# Designing a nanobody against glyoxalase

Target, glyoxalase: MNRVTHFEIPSEHPEVSMKFFADVFGWKFEQFCEQQYWLAISGDESTPGINGAIMKPVERNQPVCNTINVQNLDETIQKIEKAGGKIVKPKFAIPSYGWLAFFMDTDGNCHGIVEEDKAAR

Starting nanobody (numbered sequentially, not by an antibody scheme): QVQLQESGGGLVQAGGSLRLSCTTSGFTFNFSITSWFRQAPGEEREFVGAIFKLTGSKDYADSVKGRFTISRDNAKNTFYLQMNSLKTEDTAVYYCAKIEIPISLFIVPSELYWGQGTQVTVSS

This is the structural model for those sequences.
Amino acid sequence: MNRVTHFEIPSEHPEVSMKFFADVFGWKFEQFCEQQYWLAISGDESTPGINGAIMKPVERNQPVCNTINVQNLDETIQKIEKAGGKIVKPKFAIPSYGWLAFFMDTDGNCHGIVEEDKAAR
Amino acid sequence: QVQLQESGGGLVQAGGSLRLSCTTSGFTFNFSITSWFRQAPGEEREFVGAIFKLTGSKDYADSVKGRFTISRDNAKNTFYLQMNSLKTEDTAVYYCAKIEIPISLFIVPSELYWGQGTQVTVSS
Repeated sequence: MNRVTHFEIPSEHPEVSMKFFADVFGWKFEQFCEQQYWLAISGDESTPGINGAIMKPVERNQPVCNTINVQNLDETIQKIEKAGGKIVKPKFAIPSYGWLAFFMDTDGNCHGIVEEDKAAR
Repeated sequence: QVQLQESGGGLVQAGGSLRLSCTTSGFTFNFSITSWFRQAPGEEREFVGAIFKLTGSKDYADSVKGRFTISRDNAKNTFYLQMNSLKTEDTAVYYCAKIEIPISLFIVPSELYWGQGTQVTVSS
């Protein structure tokens, strides 16, 4: 827990961006259900690393976001605020999976935090 | 896309044991849940148990706690349901299901995948 487990790279031109990462790093991509969201497979799951996503941005200036898995989202939110971070997307449920929130660190960089909770509604 | 295939169903006497397997194919997010559901004739599908891909955290329906165990074999991309102390009310078609969660700053709908099912029959 408390590790980055996902990254999200917004791209106005996803096909160009996917080709770039494929050519340079050998990443592979799989479109999720015809949406403007692609799983970015950065390597074999047996090797060190994490997978992420490339997506077409929903908002202008949508940032790159890393997501951190945590044991308790509410406690983590309190720690973030005490440490000078700011919550920019309040806690919300991913039904039957858990809770997700987004914050800015002290330099204004965007990050996600996710708690697994099957009871989340 | 993700494909799921169950196996290991059959006929077993009450008090017996059976192990179901669910083999997955295709790339999946780290934020996915593999679940077992069951459906008796004329009834709605009922949750049995689940395992989170990332942490391996598990949860079970009250009706099966202490009797059923979920496990996985990462090398084979296979999830198991070990069913012990089987009762006649455990008779059902058992389904493997998988929810893929596209984590994003903005909402992207999740997707649910189902296997074809495997019959488990517990005789008295």

Every structure and binding effect described here is computed, not measured.

## The CDR3 loop

Problem: Trial 1 swaps binder Leu105 to Asn and Ser110 to Tyr. Leu105 rests against target Pro63, Lys89, Phe102 and Cys110, its backbone hydrogen-bonding to target Glu8. Ser110 grazes target Phe32. Is the predicted binder stronger or weaker than its parent, the best design so far?

Solution: Far weaker, with no reliable placement on the target. Polar Asn may suit this greasy patch poorly, though Tyr could also be responsible.

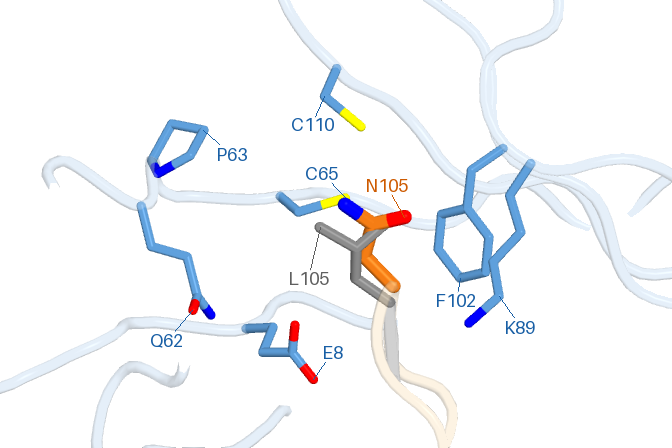
Leu105 to Asn, with the old side chain gray, the new one orange, and target residues including Phe102 and Cys110 blue. These views use one predicted model apiece and draw its polar contacts as dashes; the text follows the consensus of the predictions, so the two can differ.

Problem: Trial 2 swaps that same Leu105 to Met, and binder Phe106, which touches target Val58, Glu59 and Gln62, to His. Is the variant predicted to bind more strongly than the parent?

Solution: Yes, and both swaps carry forward. Met105 still meets target Phe102 and Cys110, its backbone now bonding to target Lys89. His106 hydrogen-bonds to target Glu59. Adding a polar contact while keeping the greasy one plausibly helps.

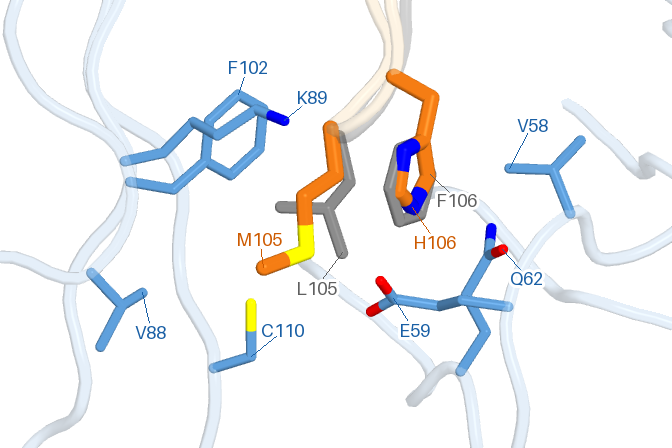
Leu105 to Met and Phe106 to His, near target Glu59, Lys89 and Phe102.

## Around target Tyr97 and Thr5

Problem: Trial 3 swaps binder Phe52 to Tyr and Pro102 to Ala. Phe52 touches target Tyr97, Glu116 and Lys118; Pro102 touches target Phe32 and Tyr37. Does the model find the binder less effective?

Solution: No, about equally effective, so the parent stays. Those contacts survive, and Tyr52 hydrogen-bonds to the backbone of target Ser96. Gains and losses elsewhere may cancel.

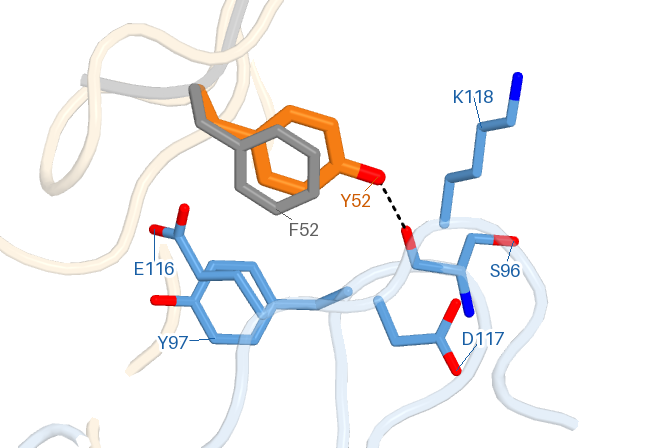
Phe52 to Tyr, near target Ser96, Tyr97 and Glu116.

Problem: Trial 4 swaps binder Phe31 to Gln and Thr55 to Ser. Phe31 lies against target Thr5, His6 and Tyr97; Thr55 hydrogen-bonds to target Glu116. Does this raise, lower or preserve predicted binding?

Solution: It raises it, and both swaps are kept. Gln31 hydrogen-bonds to target Thr5 and Asn69, Ser55 retains the existing bond, and binder Asn30 gains one to target Thr5's backbone. An amide probably suits this polar patch better than a ring.

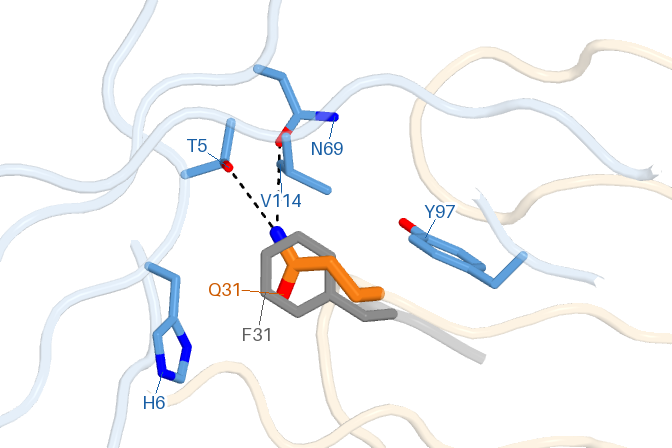
Phe31 to Gln, near target Thr5, Asn69 and Tyr97.

Problem: Trial 5 swaps that hydrogen-bonded Asn30 to Thr, and binder Ile101, which touches target Ile94 and Tyr97, to Val. What does this do to predicted binding?

Solution: It strengthens it greatly, making this the parent. Val101 keeps the same partners, while Thr30 loses the bond. Binder Ile33, Phe52 and Ile99 newly reach target Lys118, Asp117 and Ser96, respectively. The loops may settle closer, but contacts at the swapped positions do not explain the gain.

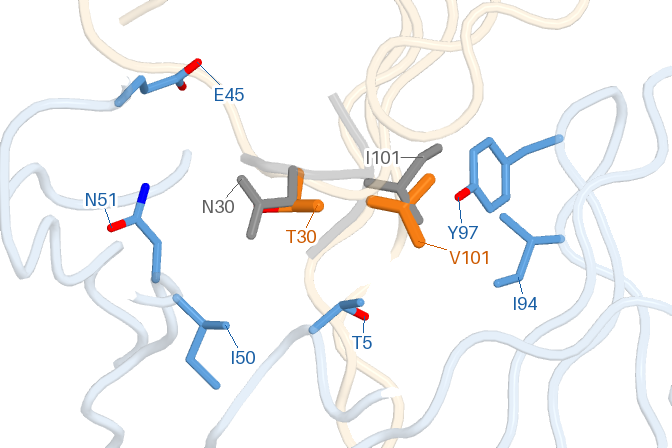
Asn30 to Thr and Ile101 to Val, near target Thr5, Asn51, Ile94 and Tyr97.

## CDR3 and its neighboring loops

Problem: Trial 6 swaps binder Ile103 to His and Met105 to Trp. Ile103 nestles against target His6, Thr67 and Leu100; Met105 against target Lys89, Phe102 and Cys110. Which is predicted, a stronger binder or a weaker one?

Solution: A far weaker one, with no dependable bound structure. Polar His and bulky Trp may fit poorly where aliphatic chains sat.

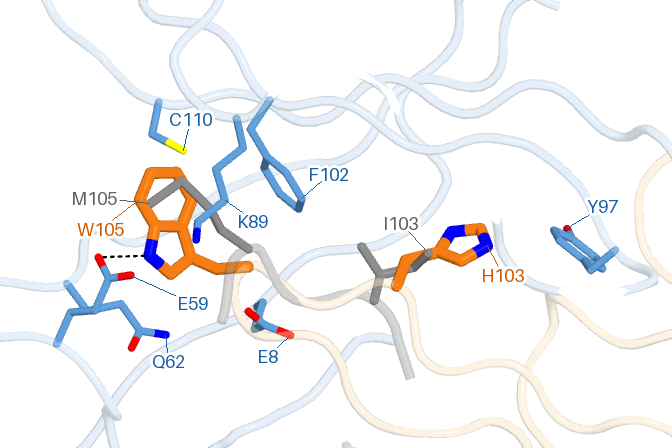
Ile103 to His and Met105 to Trp, near target Glu8, Lys89 and Phe102.

Problem: Trial 7 swaps binder Gln31 to Ser and Ser55 to Lys. Gln31 hydrogen-bonds to target Thr5 and Asn69, and Ser55 to target Glu116. Is the variant expected to bind more strongly than the parent?

Solution: No, far more weakly. Lys55 reaches target Met1 and still bonds to target Glu116, but Ser31 only touches target Tyr97. Serine is probably too short to make glutamine's bonds.

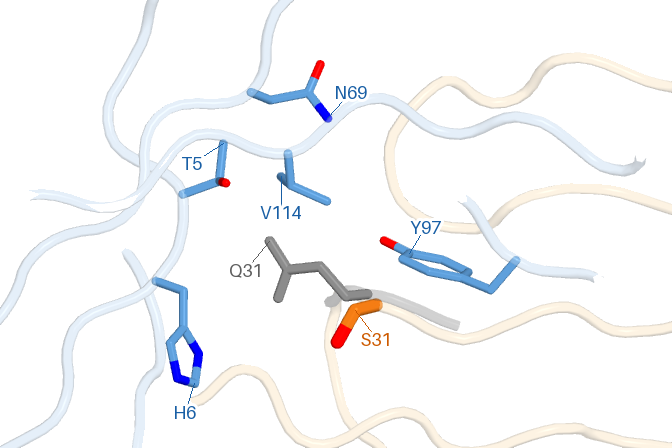
Gln31 to Ser, near target Thr5, Asn69 and Tyr97.

Problem: Trial 8 swaps the same Gln31 to Phe, and binder Ile103, whose backbone hydrogen-bonds to target His6 and Tyr37, to Pro. Is the binder predicted to become less effective?

Solution: Yes, less effective. Both new residues touch target His6 and Thr67, but the hydrogen bonds at each position vanish. This likely matters: Phe has no polar side-chain group, and Pro has no backbone NH.

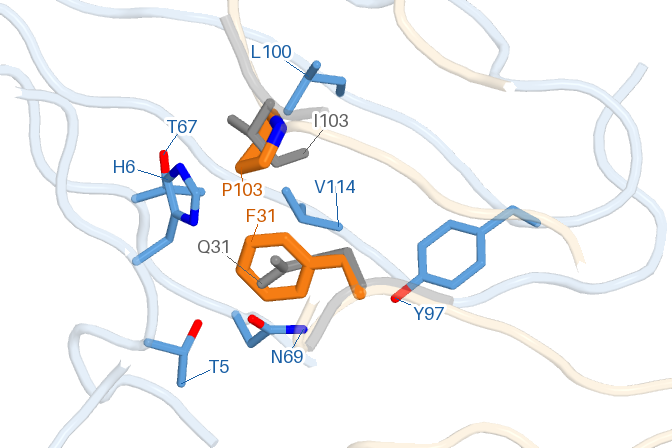
Gln31 to Phe and Ile103 to Pro, near target Thr5, His6 and Thr67.

Problem: Trial 9 swaps binder Ser55 to Gly and Ser110 to Asp. Ser55 bonds to target Glu116; Ser110 skims target Phe32 and Ile94. Is modelled binding raised, lowered or preserved?

Solution: Lowered sharply, and the model finds no convincing complex. Gly lacks the bonding hydroxyl, and Asp may bring charge too near hydrophobic residues.

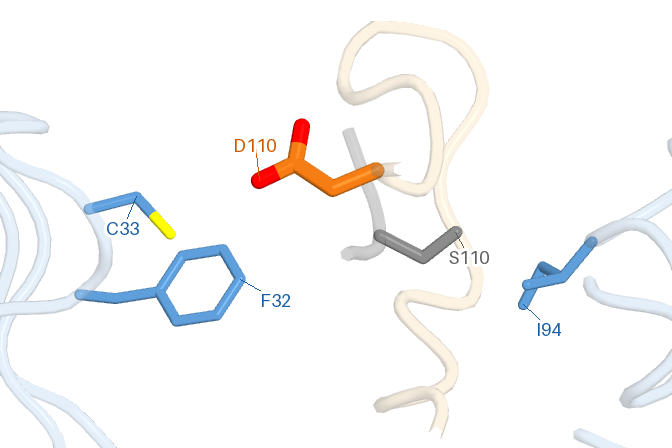
Ser110 to Asp, with the variant laid onto the parent's pose, near target Phe32, Cys33 and Ile94.

Problem: Trial 10 swaps binder Phe52 to Leu and Ser104 to Arg. Phe52 lies against target Tyr97 and Glu116 through Lys118; Ser104 hydrogen-bonds to target Glu8. What happens to predicted binding?

Solution: It weakens greatly, leaving the binder's position uncertain. Arg could pair with glutamate but may be too large here, and Leu gives up a broad aromatic face.

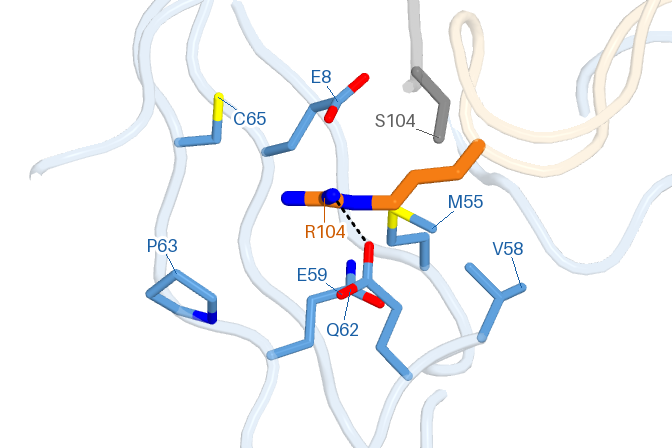
Ser104 to Arg, near target Glu8, Met55 and Gln62.

## CDR1 and its surroundings

Problem: Trial 11 swaps binder Phe29 to Val and Gln31 to Phe. Phe29 touches target Phe32, Tyr37 and Leu39; Gln31 bonds to target Thr5 and Asn69. Is the predicted binder stronger or weaker than the parent?

Solution: Far weaker. Val29 falls short of target Tyr37, and Phe31 meets target Thr5, His6 and Tyr97 without hydrogen bonds. Both losses may contribute.

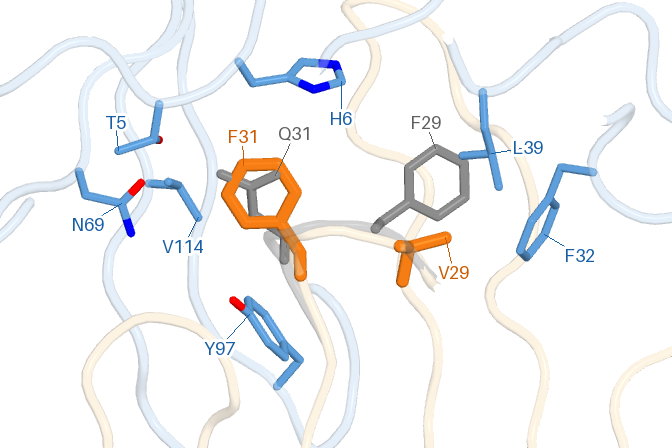
Phe29 to Val and Gln31 to Phe, near target Thr5, Phe32, Leu39 and Asn69.

Problem: Trial 12 swaps binder Thr28 to Lys and Pro102 to Leu. Thr28 brushes target Leu39; Pro102 sits against target Phe32 and Tyr37. Is the variant a stronger predicted binder?

Solution: No, far weaker. Lys28 forms a salt bridge with target Glu30, and Leu102 additionally reaches target Ala53, but binder Phe27 loses hold of target Glu30 and Ile41. The new contacts may come at the cost of displacing CDR1.

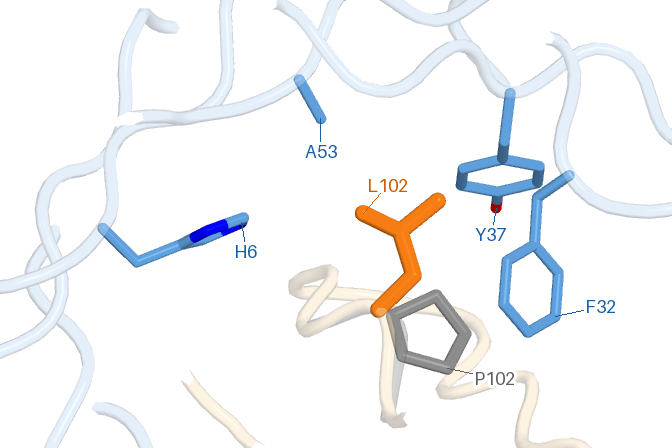
Pro102 to Leu, near target Phe32, Tyr37 and Ala53.

Problem: Trial 13 swaps binder Gln31 to Trp and Ser32 to Tyr. Besides its hydrogen bonds, Gln31 touches target Tyr97, which Ser32 only grazes. Does the model find the binder less effective?

Solution: Yes, much less. Tyr32 hydrogen-bonds to target His6, but Trp31 finds no lasting partner, and binder Phe29 leaves target Phe32 and Tyr37. The added bulk probably shifts the loop.

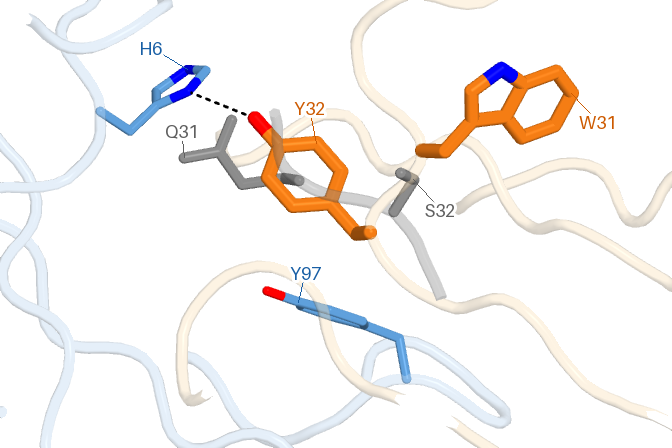
Gln31 to Trp and Ser32 to Tyr, with the parent laid onto the new pose, near target His6 and Tyr97.

## The target strands around His6 and Val114

Problem: Trial 14 swaps the hydrogen-bonded Gln31 of the binder to Tyr, and its Phe52, which touches target Tyr97 and Glu116 through Lys118, to His. Does this raise, lower or preserve predicted binding?

Solution: It lowers it greatly. Tyr31 bonds to target Thr5 but not Asn69, and His52 loses target Asp117 and Lys118. Each seems to do only part of its predecessor's job.

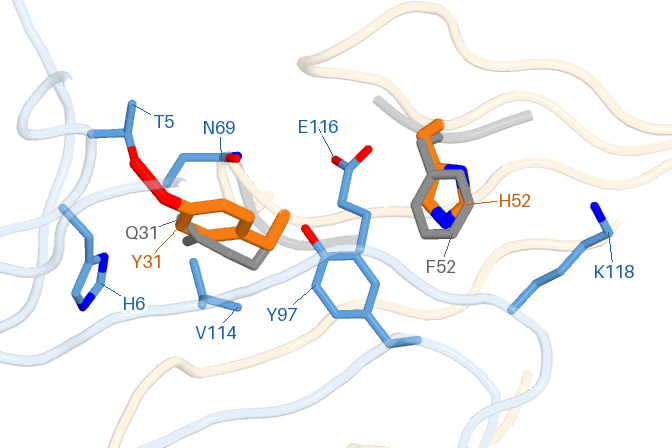
Gln31 to Tyr and Phe52 to His, near target Thr5, Asn69, Tyr97 and Lys118.

Problem: Trial 15 swaps binder Glu100 to Asp and Ile103 to Leu. Glu100 hardly reaches target Phe32; Ile103 touches target His6, Thr67 and Leu100. What does this do to predicted binding?

Solution: It weakens it. Leu103 keeps the backbone bonds but trades target Leu100 for Val114, and binder Gln31 loses its bond to target Asn69. Even altered branching may disturb the fit.

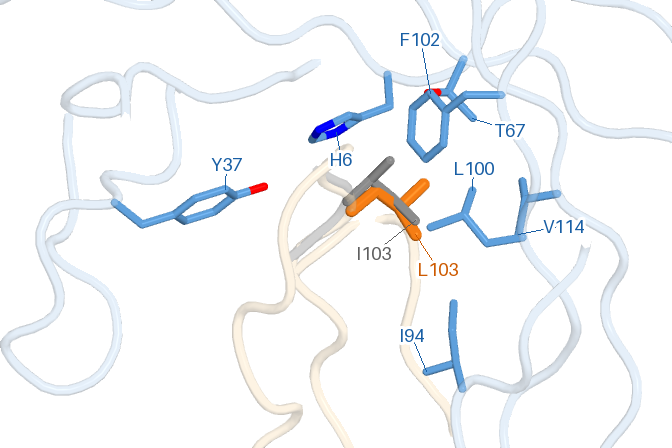
Ile103 to Leu, near target His6, Thr67, Leu100 and Val114.

## The whole interface

The best design comes from trial 5 and is predicted to bind far better than the start. It carries Asn30 to Thr, Phe31 to Gln, Thr55 to Ser, Ile101 to Val, Leu105 to Met and Phe106 to His.

Final nanobody: QVQLQESGGGLVQAGGSLRLSCTTSGFTFTQSITSWFRQAPGEEREFVGAIFKLSGSKDYADSVKGRFTISRDNAKNTFYLQMNSLKTEDTAVYYCAKIEVPISMHIVPSELYWGQGTQVTVSS

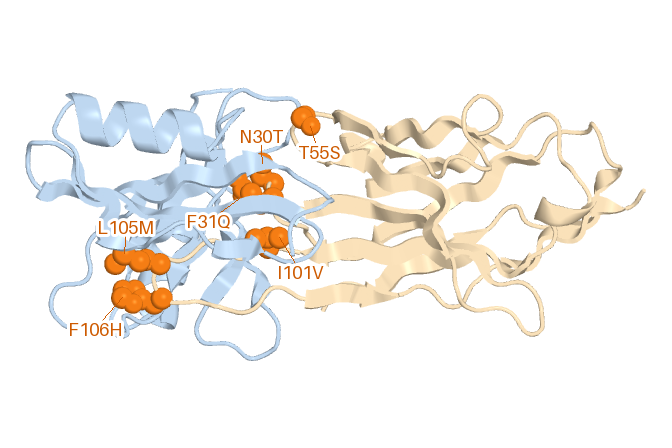
The final complex, with the target pale blue, the binder pale orange, and side chains that differ from the start as orange spheres.

Because the swaps come in pairs, preferences at single positions are inferences. In the binder's CDR3, the predictions favor aliphatic Val101, Ile103 and Met105 against hydrophobic patches, small Ser104 beside target Glu8, and polar His106 beside target Glu59.

In CDR1 and CDR2, they favor aromatic rings at Phe29 and Phe52, where Tyr52 also appears tolerated. They also favor the amide of Gln31 bridging target Thr5 and Asn69, and a small hydroxyl side chain at binder position 55 for target Glu116.

The predictions argue against rings or a short side chain at binder position 31, His or Pro at 103, Arg at 104, and Asn or Trp at 105. They also disfavor swaps that add contacts while dislodging the binder's Phe27 or Phe29.